The target was an HTH deoR-type domain-containing protein from Eubacteriales. Its binding site covered helices and a short strand and loop in the N-terminal part of the chain, along with a helical stretch near the C-terminus.

Target sequence: MDANWRREAIVEILRQRGKVRAKELAERFQVTRQTIYHDVEVLSLHYDLCTEPGRNGGIYLLNPKRHRRECLSCTQVEVLQQILESLTDERKEIVQSVLDDFSSP

The binder was a 90-residue minibinder with two helices, starting from this sequence: SQSDIRFLRGLLVNLRGQDEAARQEVEGKAAQIAELKRQLAANSDGEESEELEDEIDAEGVDYNIAQRARASIQQRIRSAEQRLAAYLAQ

The two are predicted to dock like this:
Amino acid sequence: MDANWRREAIVEILRQRGKVRAKELAERFQVTRQTIYHDVEVLSLHYDLCTEPGRNGGIYLLNPKRHRRECLSCTQVEVLQQILESLTDERKEIVQSVLDDFSSP
Amino acid sequence: SQSDIRFLRGLLVNLRGQDEAARQEVEGKAAQIAELKRQLAANSDGEESEELEDEIDAEGVDYNIAQRARASIQQRIRSAEQRLAAYLAQ
Repeated sequence: MDANWRREAIVEILRQRGKVRAKELAERFQVTRQTIYHDVEVLSLHYDLCTEPGRNGGIYLLNPKRHRRECLSCTQVEVLQQILESLTDERKEIVQSVLDDFSSP
Repeated sequence: SQSDIRFLRGLLVNLRGQDEAARQEVEGKAAQIAELKRQLAANSDGEESEELEDEIDAEGVDYNIAQRARASIQQRIRSAEQRLAAYLAQ
């Protein structure tokens, strides 16, 4: 099973069921708990995910209805870099900060 | 120009403050994990050991997220430093 498909399935499960134990997800997808936690780490780039330890803990979305946080596309990055070359002062630094924050991990 | 230099110096002060706060967050998470690992090593109950391992794994996610956030700040610092150095070399 492709890890990207598993990660999107995890998000959908969390949207529908709220808080779910890492052990339950591991059993569902036939992977280790550590693999599930790695998936959460990767998903945290795009979603506001939280983990809670303990018997009543689990993994959940802070904003379950919020759409996936998008990174800039390669085209958007290229265009912004071209624009950046013509900017000076504060505007250049603001555009640079957008590139730094949203270009992709 | 002098306005670019002044802006970058101000940005670097702010980013370095953010880096120090991020360093403290990473160190705090590392200390939490170290304490949990010490508790695990002293524990002989299998069920408690499983819950401690899960807690360590969960805290490890938070630690890695904090490290990634710090790495992003450090990259912004390096970028600003390179740009500042270029202006000063003119």

All structures and outcomes here were computed from models of the interface, not measured. Each variant was made from, and compared with, the baseline, meaning the best design up to that point. Edited residues always belong to the binder.

Arg68Asn shortened a second-helix arginine that hydrogen-bonded to the target's Ser44 and Glu41 backbone and rested against Leu45. Predicted affinity fell, and the baseline stayed as it was. The variant could not be placed reliably on the target, so its contacts were unknown, but asparagine was probably too short to do the arginine's job.

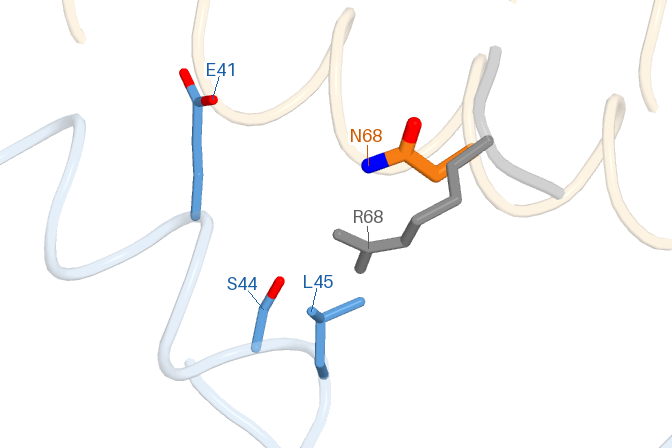
Arg68Asn beside target Glu41, Ser44 and Leu45, with the old side chain gray, the new one orange and the target's residues blue. Each close-up shows one of several predicted models, with close polar atoms joined by dashes; only those that persist from model to model count as bonds in the text.

In the first helix, Asp4Ala replaced an aspartate that lay against target Asp89 and hydrogen-bonded to its backbone. Predicted affinity rose, making this the baseline. Alanine still touched Asp89, while binder Ser3, Phe7 and Tyr87 gained contacts with target Glu90, Ser97 and Glu93, respectively. Taking a negative charge and some bulk away from this acidic patch likely let the helix settle better.

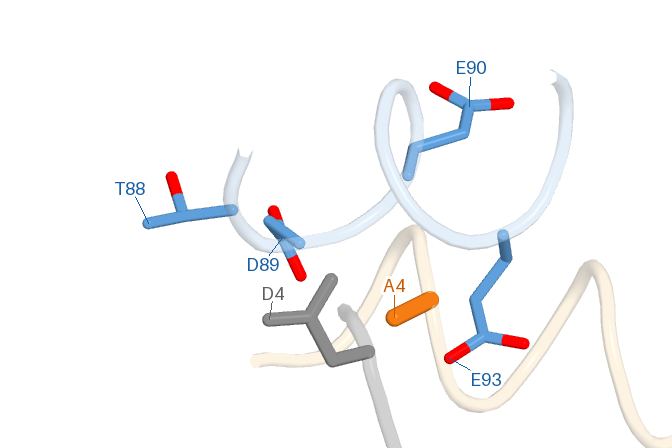
Asp4Ala with target Thr88, Asp89, Glu90 and Glu93.

Ala58Ile enlarged a second-helix residue that sat against target Tyr37. The edit lowered predicted affinity and was dropped. Isoleucine kept Tyr37 and also reached target Thr51, Glu52 and Pro53, but the salt bridges from binder Glu51 to target Arg21 and from binder Asp57 to target Arg33 disappeared. The branched side chain may have wedged the helix away from those partners.

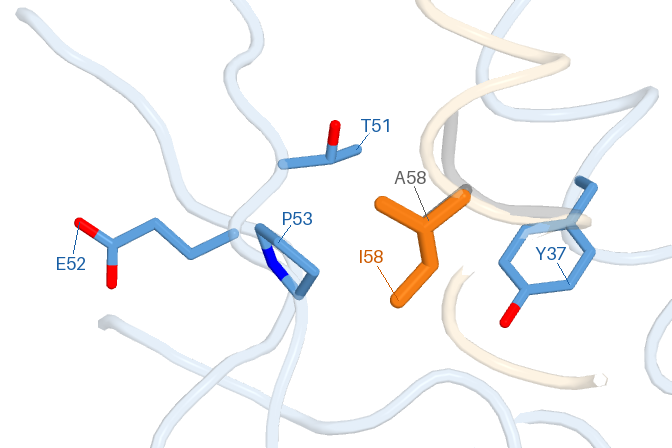
Ala58Ile with target Tyr37, Thr51, Glu52 and Pro53.

Ala4Tyr put an aromatic ring where alanine touched target Asp89. Predicted affinity fell, so alanine stayed. Tyrosine lay against target Lys92 and Glu93 instead, while binder Ser3 lost target Glu90 and binder Phe7 lost target Ile94 and Ser97. Making room for the ring apparently disturbed its neighbors.

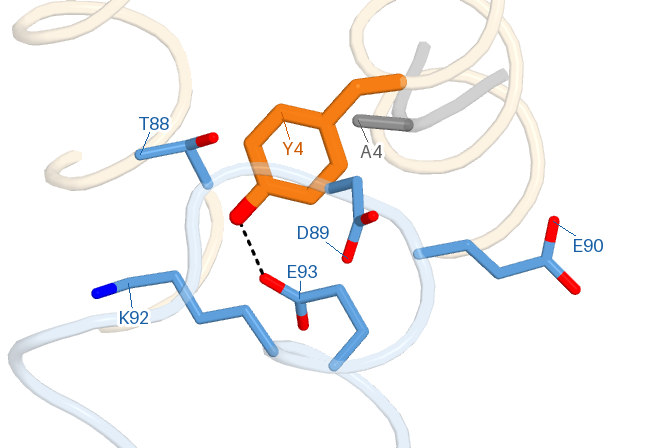
Ala4Tyr with target Thr88, Asp89, Glu90, Lys92 and Glu93.

Glu55Asp trimmed a second-helix glutamate that leaned on target Pro53. Predicted affinity hardly moved, and the edit was not kept. Aspartate held on to Pro53 and hydrogen-bonded to the target's Gly54 backbone, and nearby binder residues picked up target Val40 and Thr51. Loss of the salt bridge between binder Glu51 and target Arg21 may have offset those gains.

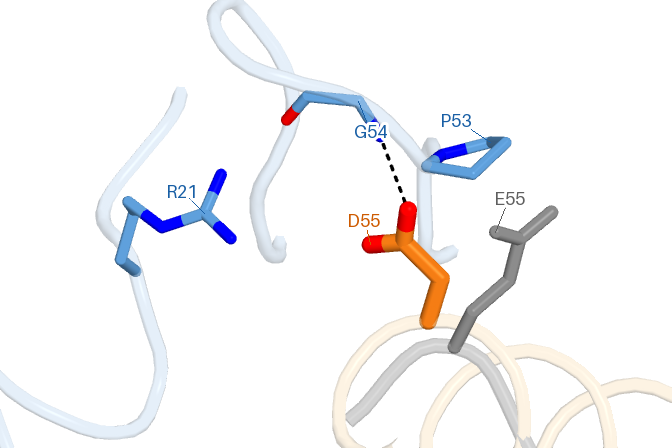
Glu55Asp with target Arg21, Pro53 and Gly54.

Glu55Trp exchanged the same glutamate, still on target Pro53, for a large aromatic residue. With predicted affinity about the same, the baseline stood. Tryptophan simply took over the Pro53 contact, suggesting that neither size nor charge mattered much here.

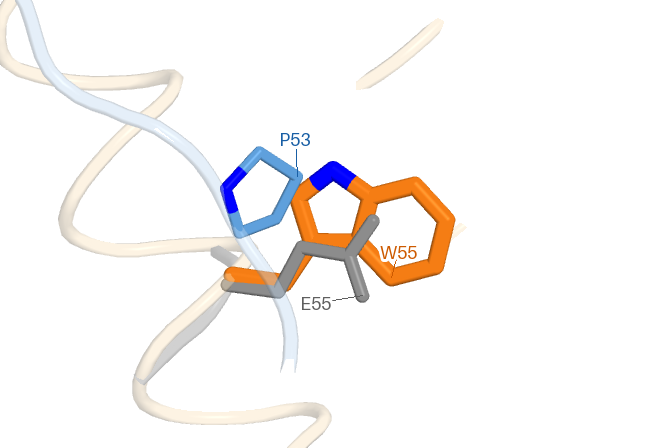
Glu55Trp with target Pro53.

Asp54Phe replaced a second-helix aspartate that formed salt bridges with target Arg21 and Arg33 and a hydrogen bond with Tyr37. Predicted affinity fell, and the aspartate was retained. Phenylalanine only grazed Tyr37, and the binder shifted: its Asp57 lost the bridge to target Arg33, and its Arg68 lost contacts with target Ser44 and Leu45. The carboxylate seemed to anchor the helix at this basic patch in a way that a nonpolar ring could not.

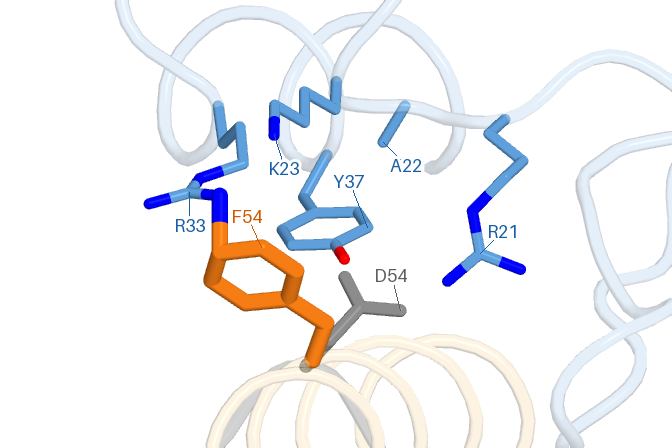
Asp54Phe with target Arg21, Ala22, Lys23, Arg33 and Tyr37.

Leu11Arg changed a first-helix leucine that had no consistent contact with the target. This raised predicted affinity and was carried forward. Arginine lay along target Ser97 and formed a salt bridge with Asp101, while binder Arg76 moved its packing from target Asp100 to Asp101. Binder Arg83 met target Gln96 but also came near the positively charged Lys92. The likely benefit was a long, basic side chain reaching an acid that leucine could not pair with.

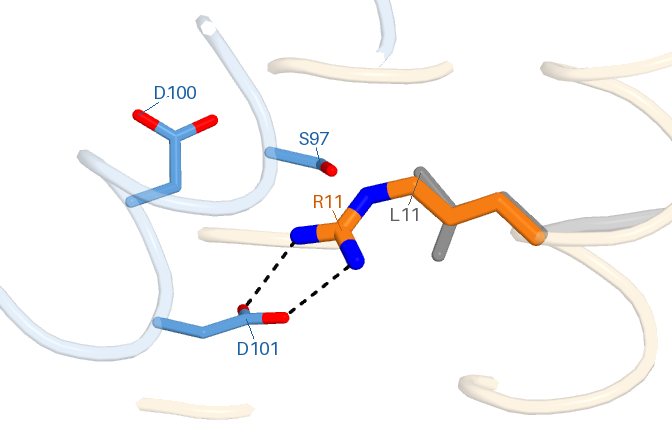
Leu11Arg with target Ser97, Asp100 and Asp101.

Ala4Arg brought a positive charge to the position touching target Asp89. Predicted affinity fell, leaving the baseline unchanged. Arginine touched target Thr88, Asp89 and Glu93 without forming a salt bridge, and binder Arg83 no longer rested against Glu93. Since aspartate, tyrosine and arginine all did worse than alanine, small size probably mattered more here than complementary charge.

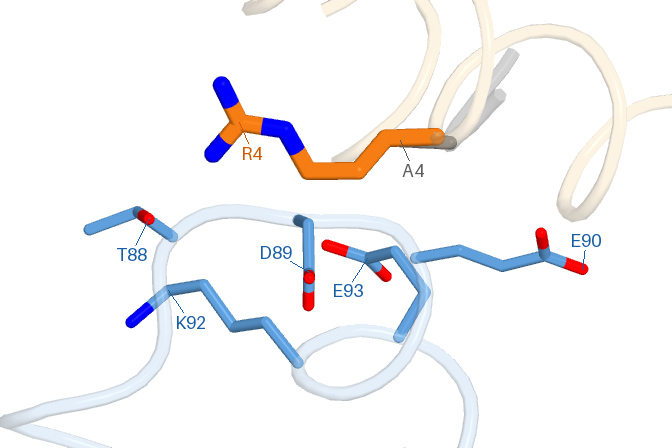
Ala4Arg with target Thr88, Asp89, Glu90, Lys92 and Glu93.

Phe7Val removed a first-helix ring that covered target Glu93, Ile94 and Ser97. Predicted affinity held roughly steady, and the baseline kept phenylalanine. Valine touched target Glu90 instead. The contacts did not explain why giving up the ring cost so little.

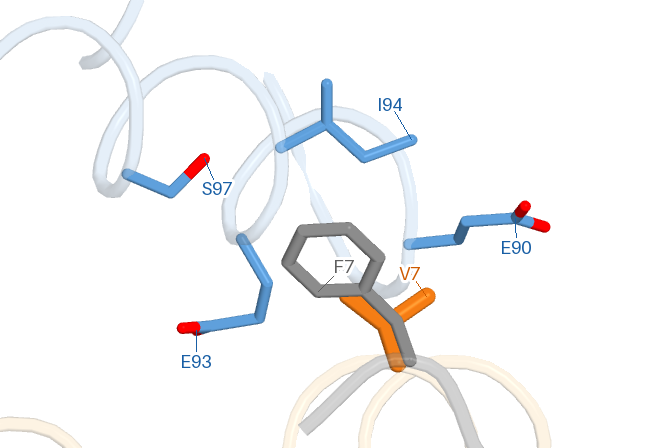
Phe7Val with target Glu90, Glu93, Ile94 and Ser97.

Arg11Gln and Val61Ile were made together. The arginine had touched target Ser97 and paired with Asp101, and the second-helix valine had sat against target Tyr37 and Glu41. Predicted affinity fell sharply, and both edits were discarded. Glutamine just brushed Ser97 and made no salt bridge, isoleucine kept only Tyr37, and binder Asn64 lost its hydrogen bond to Glu41. The missing charge pair and crowding near Glu41 were both plausible causes, but this variant could not separate them.

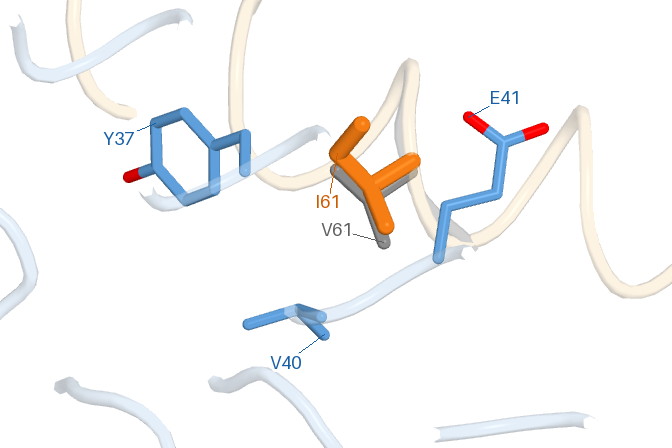
Val61Ile with target Tyr37, Val40 and Glu41.

Gln2Glu added a negative charge at the start of the first helix, where glutamine had no regular partner on the target. There was no real change in predicted affinity, and the edit was left out. Glutamate found no partner either, presumably because the position lay outside the interface.

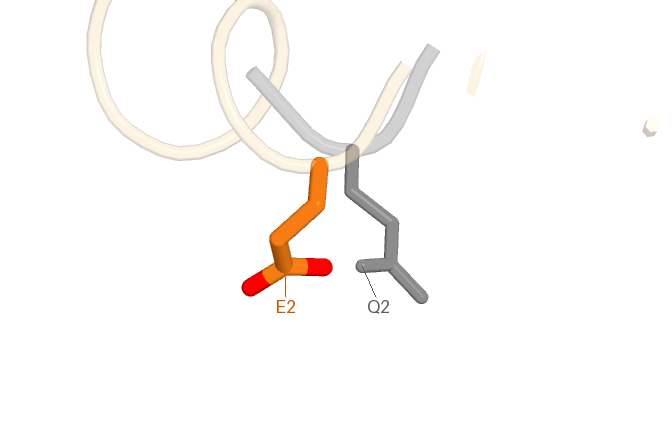
Gln2Glu, with no target residue near enough to be drawn.

Phe7Tyr added a hydroxyl to the ring lying on target Glu93, Ile94 and Ser97. Predicted affinity stayed about level, so phenylalanine remained. Tyrosine preserved those contacts, reached target Glu90 and hydrogen-bonded to Ser97, as did binder Arg11. The new bonds may only have repaid the cost of taking polar groups out of water. Together with the valine result, this pointed to a tolerant position.

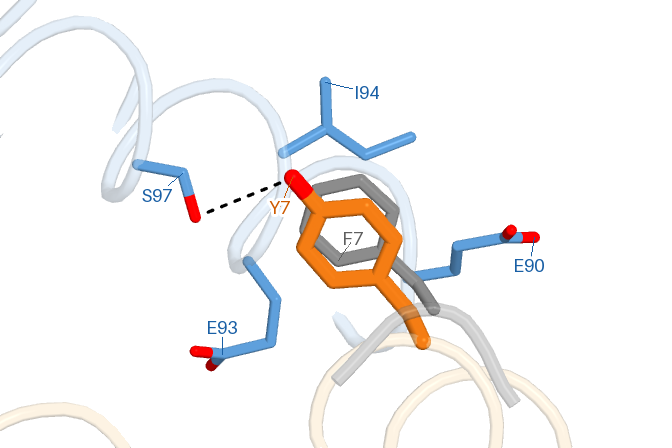
Phe7Tyr with target Glu90, Glu93, Ile94 and Ser97.

Arg76Glu and Arg83Glu reversed two charges on the second helix. Arg76 had formed a salt bridge with target Asp101, while Arg83 had bridged to target Glu93, touched Gln96 and sat near Lys92. A large fall in predicted affinity followed, and neither edit was kept. No dependable bound arrangement emerged. The glutamates were probably repelled by the target's acidic C-terminal helix, though the share due to each was unknown.

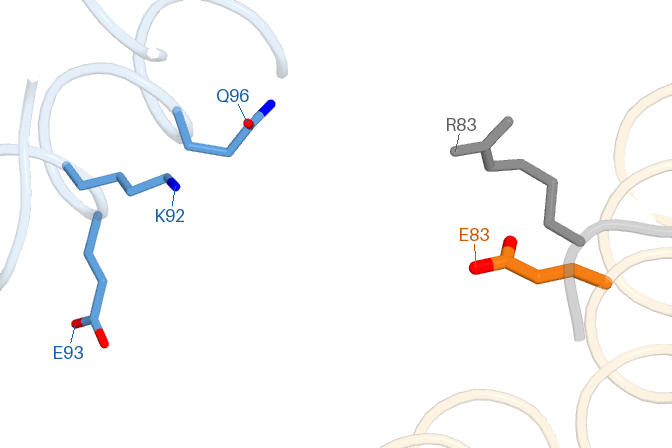
Arg83Glu with target Lys92, Glu93 and Gln96.

Asp57Met replaced a second-helix aspartate that formed a salt bridge with target Arg33 and touched Tyr37. Predicted affinity rose, and the variant became the baseline. Methionine lay across target Arg33, Gln34 and Tyr37. Binder Glu47 gained a salt bridge with target Arg55 and binder Asp54 settled against Tyr37, although binder Asp62 lost a hydrogen bond to target Thr51. With Asp54 already supplying a charge partner for Arg33, a flexible nonpolar side chain was perhaps more useful than another acid.

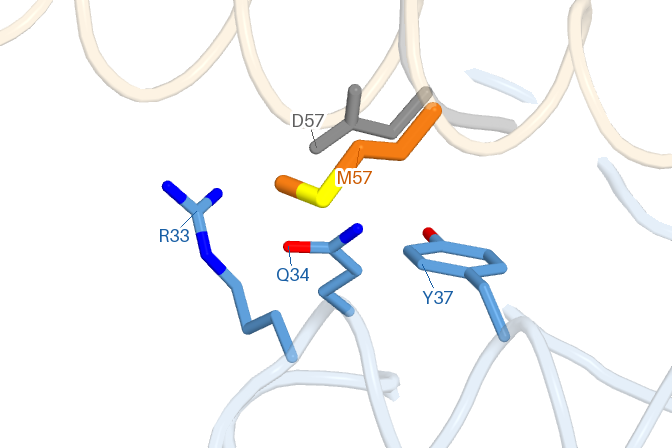
Asp57Met with target Arg33, Gln34 and Tyr37.

Glu59Val and Asp62Gln together removed two acids from the second helix. The glutamate had no lasting target contact, and the aspartate only skimmed target Thr51. The pair raised predicted affinity, and both joined the baseline. Valine rested on target Pro53, and glutamine hydrogen-bonded to the Thr51 backbone. Binder Glu51 also engaged target Arg55, and binder Asp54 formed a salt bridge with target Arg21. A better fit along the strand and loop was the likely reason, but neither edit could be credited alone.

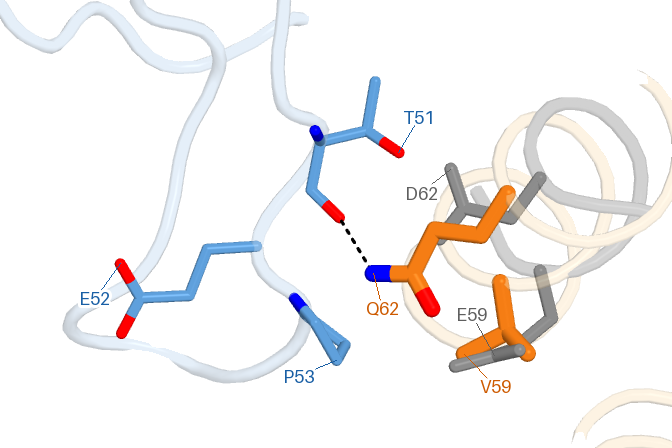
Glu59Val and Asp62Gln with target Thr51, Glu52 and Pro53.

Asn64Ala cut back a second-helix asparagine that touched and hydrogen-bonded to target Glu41. Predicted affinity was essentially unchanged, and the baseline kept asparagine. Alanine still touched Glu41 without the hydrogen bond, which suggested that the bond contributed little.

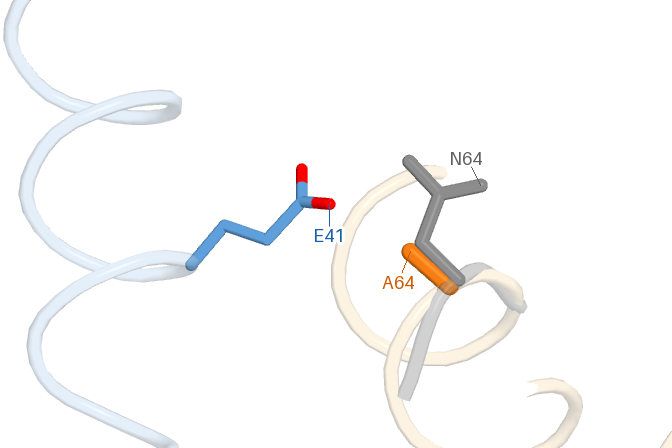
Asn64Ala with target Glu41.

The best design overall carried Asp4Ala, Leu11Arg, Asp57Met, Glu59Val and Asp62Gln. Its predicted affinity was far above that of the start, and its interface was modelled with confidence.

Final sequence: SQSAIRFLRGRLVNLRGQDEAARQEVEGKAAQIAELKRQLAANSDGEESEELEDEIMAVGVQYNIAQRARASIQQRIRSAEQRLAAYLAQ

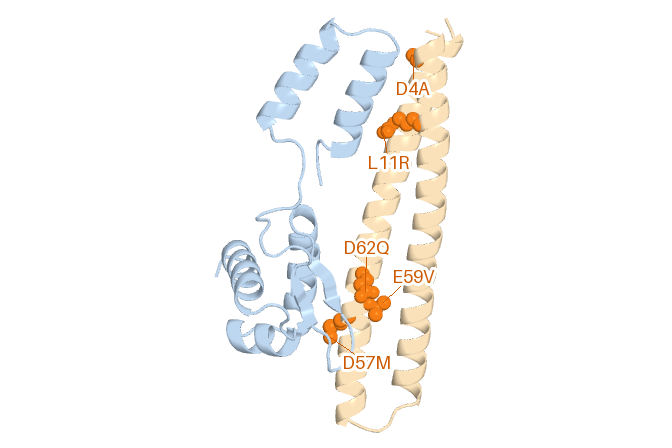
The whole final complex, with the target pale blue, the binder pale orange and the side chains that differ from the start shown as orange spheres.

Taken together, the predictions favored a binder that matched two oppositely charged regions of the target. The basic patch at target Arg21 and Arg33 suited an acid at binder position 54. The acidic helix bearing target Glu93 and Asp101 suited arginines at binder positions 11, 76 and 83, although the last two were tested only together. Binder Arg68 supplied long-reaching hydrogen bonds around target Glu41 and Ser44.

Around target Tyr37, Thr51 and Pro53, the models preferred a flexible nonpolar methionine at binder position 57, a small alanine at 58, and valine at 59 combined with glutamine at 62. Binder position 4 also did best small, while positions 2, 7, 55 and 64 tolerated the edits tried without gaining from them. The predictions argued against bulk at 4 or 58, a ring at 54, a shorter side chain at 68, acids at both 76 and 83, and glutamine at 11 combined with isoleucine at 61. Extra local contacts were a poor guide on their own, especially when they came at the expense of contacts elsewhere.